A helical surface that mixes charged side chains with exposed hydrophobic ones poses a chemical problem: a binder must cover the oily parts without stranding a charge away from water. Here that surface belongs to a regulatory helix-turn-helix LysR family protein from Stella, possibly one domain of it, and the binder is a nanobody. Every structure and binding effect below is computed, and none is measured.

Target: MPSDEDAIRQQLRQRNLEAFRIVCETGSVTRAAERLKLSQPAVSQLIARIERSFGLRLFDRGLGRRLEATPAARALYLDVCRTLDAMARLEAAAVSLAKTRPAVKAGYGSDLSFYGD

Starting nanobody: QVQLQESGGGLVQAGGSLRLSCAASGRTDDVVIMGWFRQAPGKEREFVAAIVLRIGITKYVDSVKGRFTISRDNSKNTVYLEMNSLKPEDTAVYYCGAQDPGRLRRDIASDYDYWGQGTQVTVSS

Numbering runs sequentially along each chain, rather than by an antibody scheme. Each round edits the baseline, the best nanobody so far.

## Round 1: V32I

Q: Is predicted binding lost with V32I in CDR1?

A: Yes, it declines, and the baseline stands. Isoleucine rests against target Glu25 just as valine does, so its extra carbon finds no new partner. Elsewhere, binder Ile55 loses target Arg74, suggesting that the added bulk disturbs the neighbouring loop.

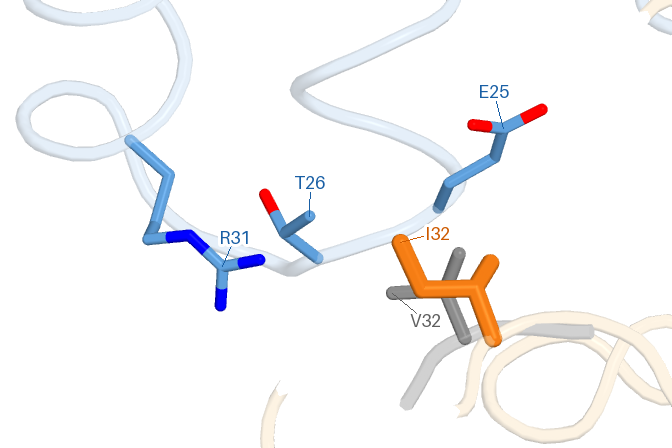
V32I beside target Glu25, Thr26 and Arg31, with the old side chain gray, the new one orange and target residues blue. Throughout, dashed lines are the polar contacts of just the one model drawn; only those that persist from model to model count as bonds in the text.

## Round 2: V52R and R106D

Q: Are V52R in CDR2 and R106D in CDR3 predicted to improve on the baseline?

A: No, they are a step backward. Binder Arg52 turns valine's simple packing into a salt bridge with target Glu25 and a hydrogen bond with Tyr77. Binder Asp106, however, gives up arginine's contact with target Cys81 and finds no replacement. Either edit could be responsible, and neither is kept.

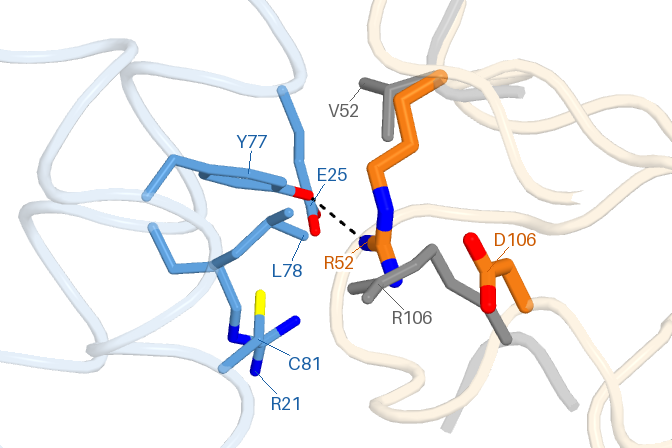
V52R and R106D with target Arg21, Glu25, Tyr77 and Cys81.

## Round 3: I57V, G102D and S110K

Q: How would you characterise the effect of I57V in CDR2 with G102D and S110K in CDR3?

A: Favourable: predicted binding improves, and all three enter the baseline. The smaller binder Val57 keeps target Tyr77 and Leu78 and adds Arg74, perhaps by sitting closer. Binder Asp102 trades glycine's backbone hydrogen bond to target Glu25 for glancing contact with Arg21 and Arg35. Binder position 110 has no stable partner before or after. This round alone cannot divide the credit.

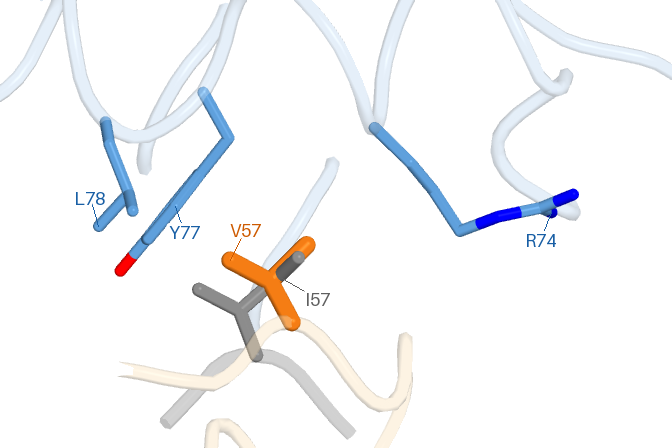
I57V with target Arg74, Tyr77 and Leu78.

## Round 4: I55Y and L104I

Q: Is modelled binding lost with I55Y in CDR2 and L104I in CDR3?

A: Yes, it falls sharply, and both are dropped. In the baseline, binder Ile55 nestles among target Cys24, Ala69, Arg74 and Tyr77, while binder Leu104 meets target Arg21, Leu84 and Asp85. The variant cannot be placed reliably, so crowding by the tyrosine ring is only a possibility.

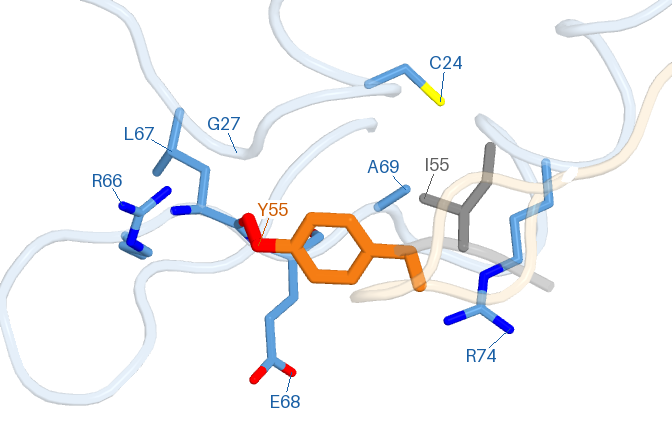
I55Y with target residues including Cys24, Ala69 and Arg74.

## Round 5: I55W

Q: Is I55W alone a predicted improvement on the baseline?

A: No, it is a large step backward. Tryptophan touches the same target residues as isoleucine, but the nanobody shifts, and binder Arg54 loses its packing against target Glu25, Thr26 and Gly27. The large ring seems to fit only at its neighbour's expense, and isoleucine stays.

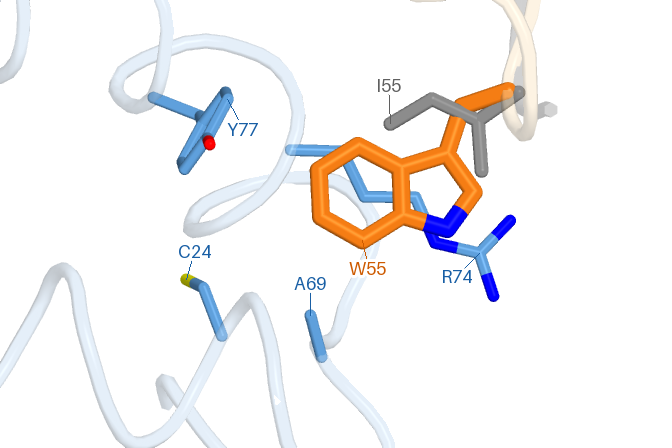
I55W with target Cys24, Ala69, Arg74 and Tyr77, the old binder overlaid on the new pose.

## Round 6: R54G

Q: What effect does R54G in CDR2 have?

A: Strongly unfavourable: predicted binding suffers, so arginine stays. Binder Arg54 lies along target Glu25, Thr26, Gly27 and Arg66, hydrogen-bonds to the Leu67 backbone and forms a salt bridge with Glu68. Glycine offers only a backbone hydrogen bond to target Glu25. Even with new backbone bonds from binder Ile55, that apparently cannot replace a long side chain with a charged tip.

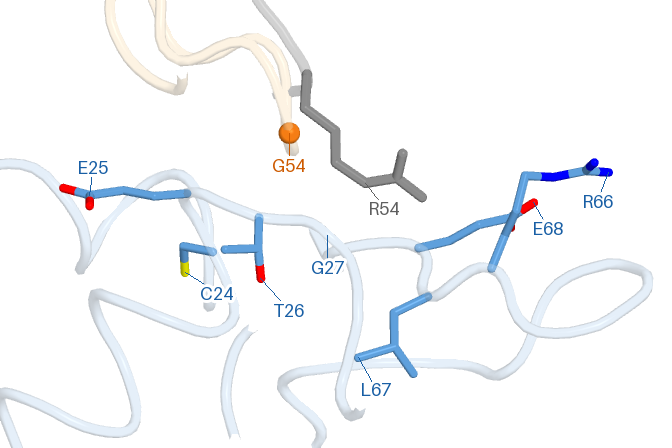
R54G with target Cys24 to Gly27 and Arg66 to Glu68.

## Round 7: I55V, V57Y and R106M

Q: Is predicted binding lost with I55V, V57Y and R106M together?

A: Yes, it drops steeply, and none is kept. In a shifted pose, binder positions 55 and 57 both lose target Arg74, and the shortened Val55 also loses target Ala69. Binder Met106 cannot reproduce arginine's salt bridge to target Glu25 or hydrogen bond to Tyr77. Any of these losses may contribute.

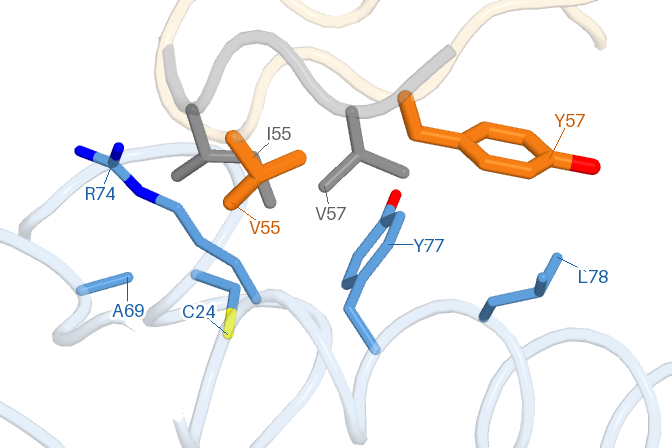
I55V and V57Y with target Cys24, Ala69, Arg74, Tyr77 and Leu78.

## Round 8: I55D

Q: Is I55D expected to improve on the baseline?

A: No, it is a major setback and is discarded. No dependable pose emerges, so the new contacts are unknown. Although target Arg74 is nearby, aspartate probably pays heavily to shed water where isoleucine packs against target Cys24, Ala69 and Tyr77.

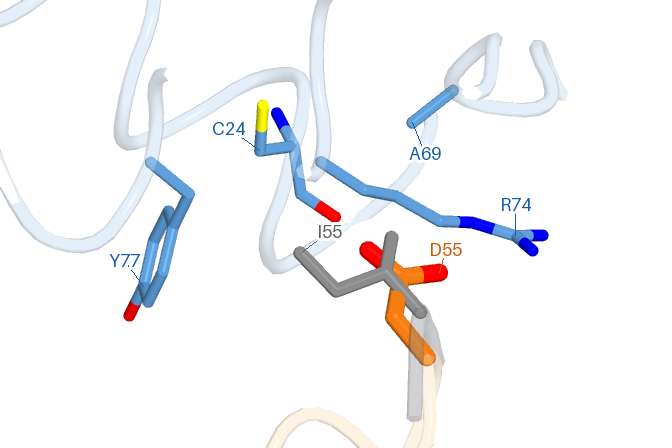
I55D with target Cys24, Ala69, Arg74 and Tyr77.

## Round 9: V57I

Q: How would you characterise V57I, which restores the starting residue?

A: Strongly unfavourable: computed binding suffers, and valine stays. Isoleucine holds target Tyr77 and Leu78 but loses Arg74. This isolates one edit from round 3 and suggests that, in this baseline, even one extra carbon spoils the fit.

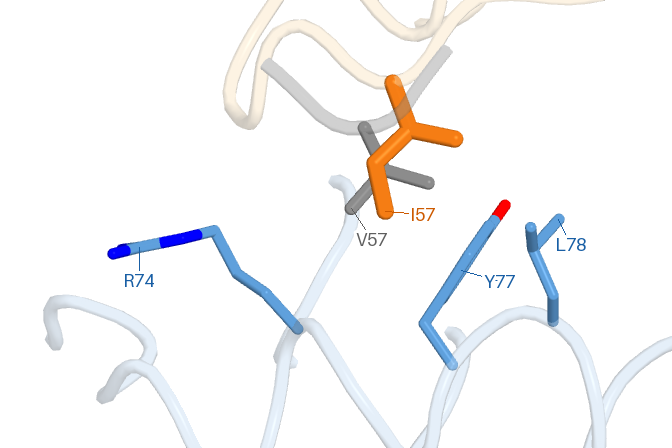
V57I with target Arg74, Tyr77 and Leu78.

## Round 10: D30Y and I55T

Q: Is modelled binding lost with D30Y in CDR1 and I55T in CDR2?

A: Yes, by a wide margin, and the baseline stands. Binder Asp30 only grazes target Arg31, whereas binder Ile55 is well packed, making the smaller, polar threonine the likelier culprit. With paired edits and no trustworthy pose, that remains an inference.

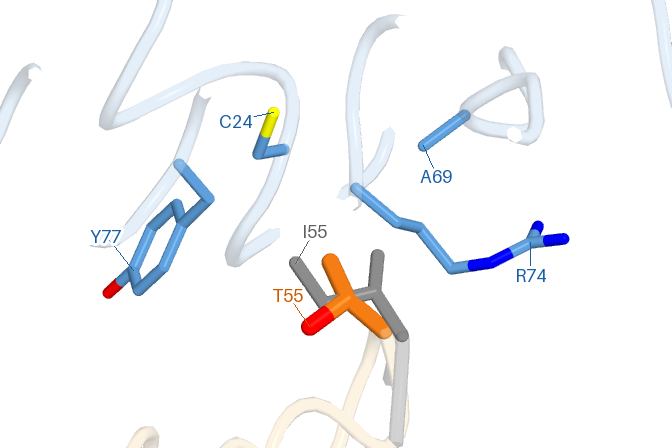
I55T with target Cys24, Ala69, Arg74 and Tyr77, the variant overlaid on the earlier pose.

## Round 11: D30P

Q: Is D30P a predicted improvement on the baseline?

A: No, it is roughly equal, so aspartate stays. Proline gives up a faint contact with target Arg31 and finds no lasting partner. Binder position 30 appears to contribute little in this baseline.

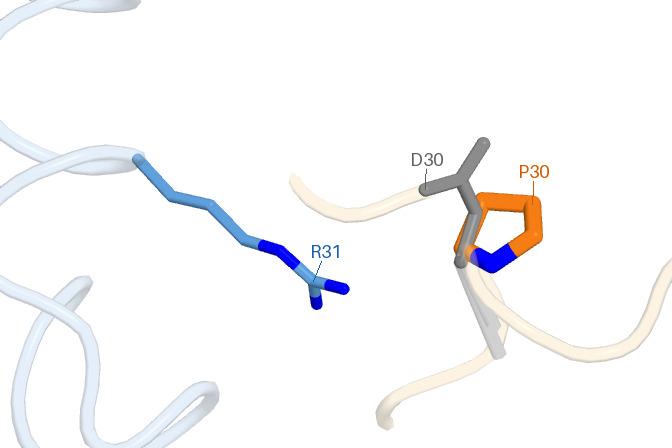
D30P with target Arg31.

## Round 12: P101V

Q: What effect does P101V in CDR3 have?

A: Favourable: predicted binding improves, and the edit joins the baseline. Valine still leans on target Arg35 but lacks proline's backbone hydrogen bonds to target Arg21 and Arg35. Further along, binder Ile108 gains target Tyr77 and binder Asp107 meets target Asp85, while binder Leu104 and Arg105 lose packing. Removing proline's ring may let the loop settle more comfortably.

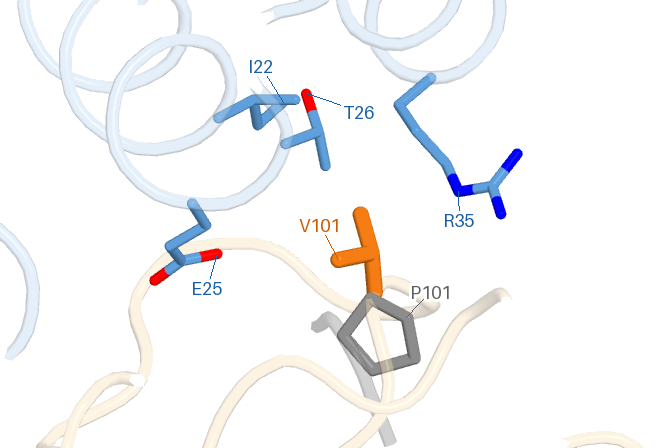
P101V with target Ile22, Glu25, Thr26 and Arg35.

## Round 13: I55Q, R105N and K110E

Q: Is predicted binding lost with I55Q in CDR2 plus R105N and K110E in CDR3?

A: Yes, severely, and all are dropped. Binder Ile55 now sits against target Cys24, Arg74 and Tyr77, while binder Arg105 merely brushes the target and binder Lys110 lies near target Arg89. Polar glutamine is a plausible cause, but the pose is too uncertain to show it.

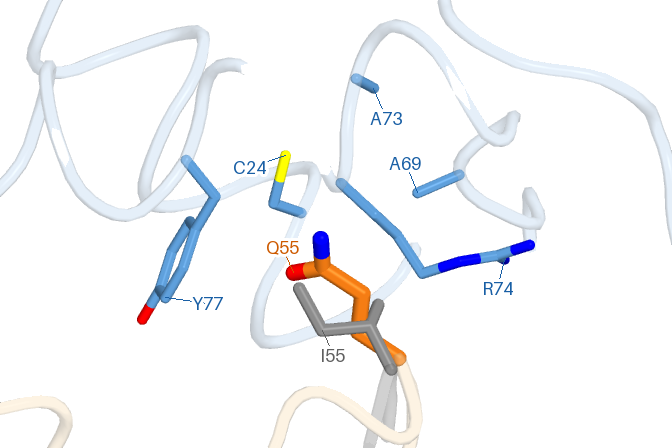
I55Q with target residues including Cys24, Arg74 and Tyr77.

## Round 14: I55E and R105G

Q: Are I55E and R105G expected to improve on the baseline?

A: No, they fall far behind and are discarded. Binder Glu55 gains a salt bridge to target Arg74 and a hydrogen bond to the Ala69 backbone, but abandons Cys24 and Tyr77. Binder Gly105 loses arginine's light touch on target Arg21 and Asp85. The pose moves, and binder Arg54 loses its bridge to target Glu68.

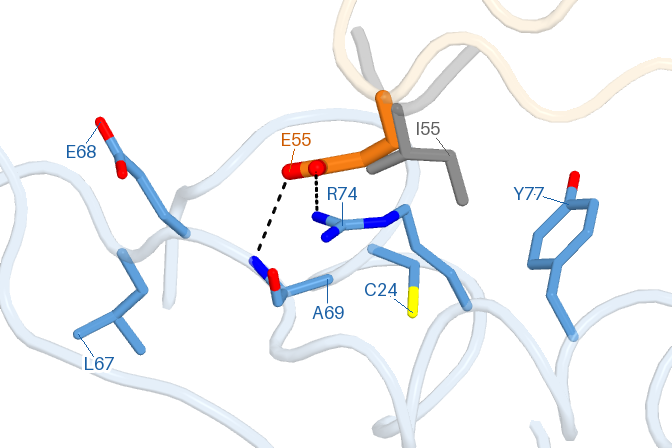
I55E with target residues including Cys24, Glu68, Ala69, Arg74 and Tyr77.

## Round 15: V32H and V101K

Q: How would you characterise V32H with V101K?

A: Neutral: predicted binding is about the same, and the baseline stands. Binder His32 adds a hydrogen bond to the target's Glu25 backbone and contact with Thr26, while binder Lys101 loses target Arg35. As the pose shifts, binder Asp102 pairs with target Arg21 and binder Ile108 leaves target Tyr77. Gains and losses may simply cancel.

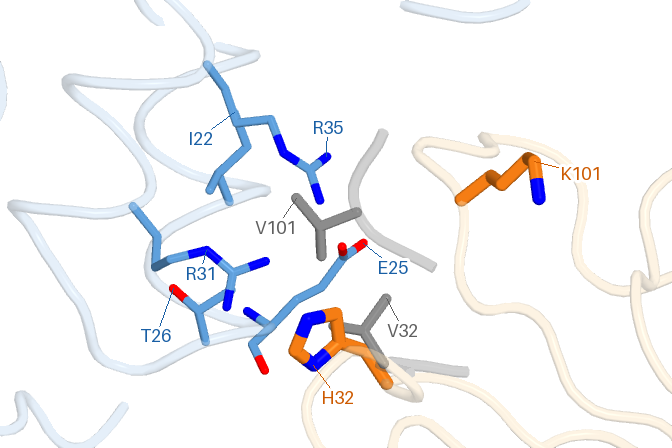
V32H and V101K with target residues including Glu25, Thr26 and Arg35.

## Round 16: V32I, V101A and D102V

Q: Is computed binding lost with V32I, V101A and D102V?

A: Yes, it declines greatly, and none is kept. Binder Ile32 adds target Thr26 and Arg31. Binder Ala101 loses target Arg35, which binder Val102 now presses against, along with target Ile22. The nanobody shifts and its Val57 loses target Arg74, echoing round 9, though no single edit can be blamed.

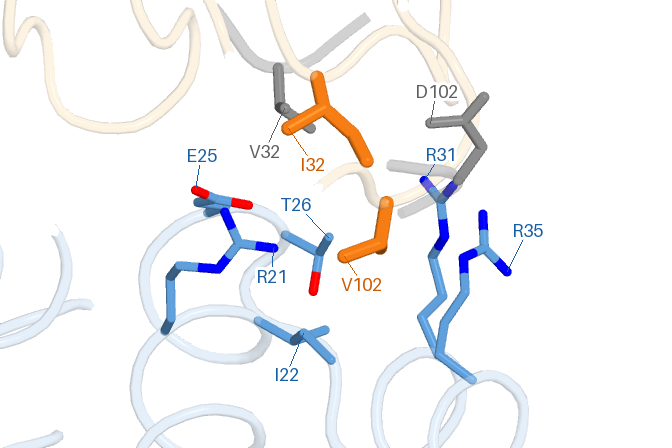
V32I and D102V with target residues including Ile22, Thr26, Arg31 and Arg35.

## Round 17: D100N and L104T

Q: Are D100N and L104T in CDR3 predicted to improve on the baseline?

A: Yes, they are an improvement, and both carry forward. Binder position 100 has no stable target contact either way, and Thr104 gives up leucine's faint contacts with target Glu18, Arg21 and Ile22. Binder Val101 gains target Thr26, but the contacts do little to explain the result.

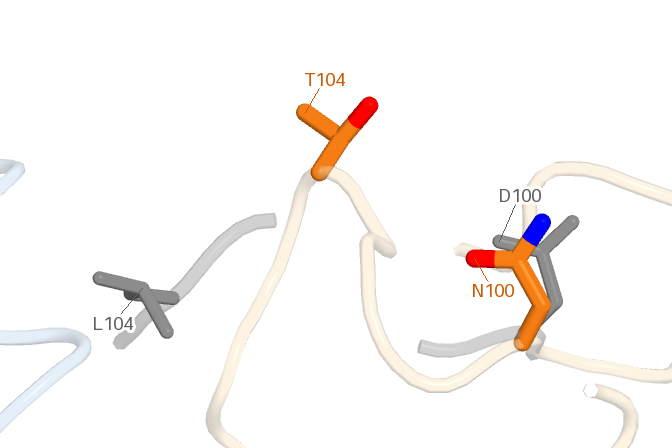
L104T and D100N, the old binder overlaid on the new pose, with no target residue close enough to draw.

## Round 18: I55E

Q: What effect does I55E have alone?

A: Strongly unfavourable: predicted binding suffers, and isoleucine stays. Glutamate again pairs with target Arg74 and bonds to the Ala69 backbone, but loses Cys24 and Tyr77 and approaches negatively charged Glu68. The salt bridge apparently cannot repay the lost packing and added repulsion.

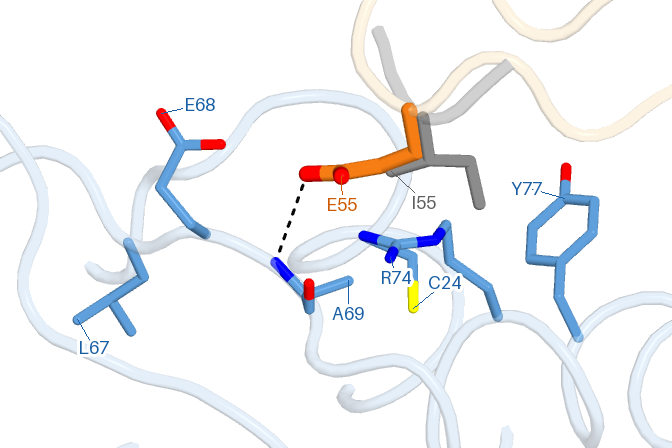
I55E with target Cys24, Leu67, Glu68, Ala69, Arg74 and Tyr77.

## The resulting design

The best design comes from round 17 and carries I57V, D100N, P101V, G102D, L104T and S110K. It is predicted to bind far better than the start, with a confidently modelled interface.

Final nanobody: QVQLQESGGGLVQAGGSLRLSCAASGRTDDVVIMGWFRQAPGKEREFVAAIVLRIGVTKYVDSVKGRFTISRDNSKNTVYLEMNSLKPEDTAVYYCGAQNVDRTRRDIAKDYDYWGQGTQVTVSS

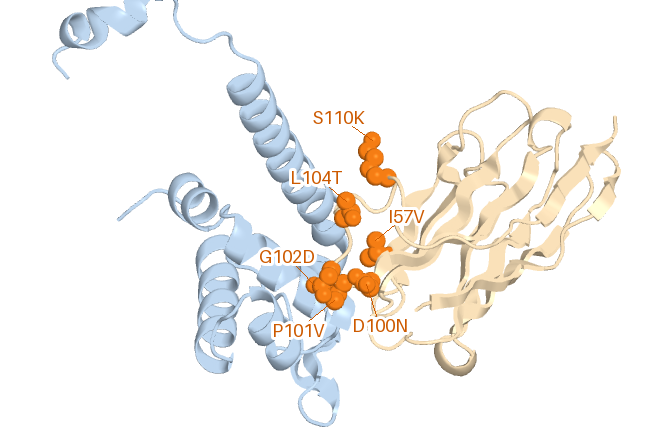
The final complex, with the target pale blue, the binder pale orange and side chains that differ from the start as orange spheres.

What does this target want? The predictions favour a closely fitted CDR2. Binder position 54 suits arginine, which stretches along target Glu25 to Gly27 and pairs with Glu68. Binder position 55 suits isoleucine, a medium-sized hydrophobe against target Cys24, Arg74 and Tyr77. Binder position 57 suits the smaller valine, against target Arg74, Tyr77 and Leu78.

In CDR3, the predictions favour valine over proline at 101, beside target Ile22, Thr26 and Arg35, and favour binder Asn100 and Thr104 as a pair. Salt bridges complete the modelled interface, joining binder Asp30 and Asp102 to target Arg35, and binder Arg103, Arg105 and Arg106 to target Glu25, Asp85 and Glu18 respectively, though their individual worth is uncertain.

The changes to avoid are removing the side chain at binder position 54, placing a bulky ring or an acid at 55, and enlarging 57. Smaller or neutral polar residues at 55 also fare poorly, though they appear only alongside other edits. At this site, the predictions favour keeping snug hydrophobic packing over trading it for a new salt bridge.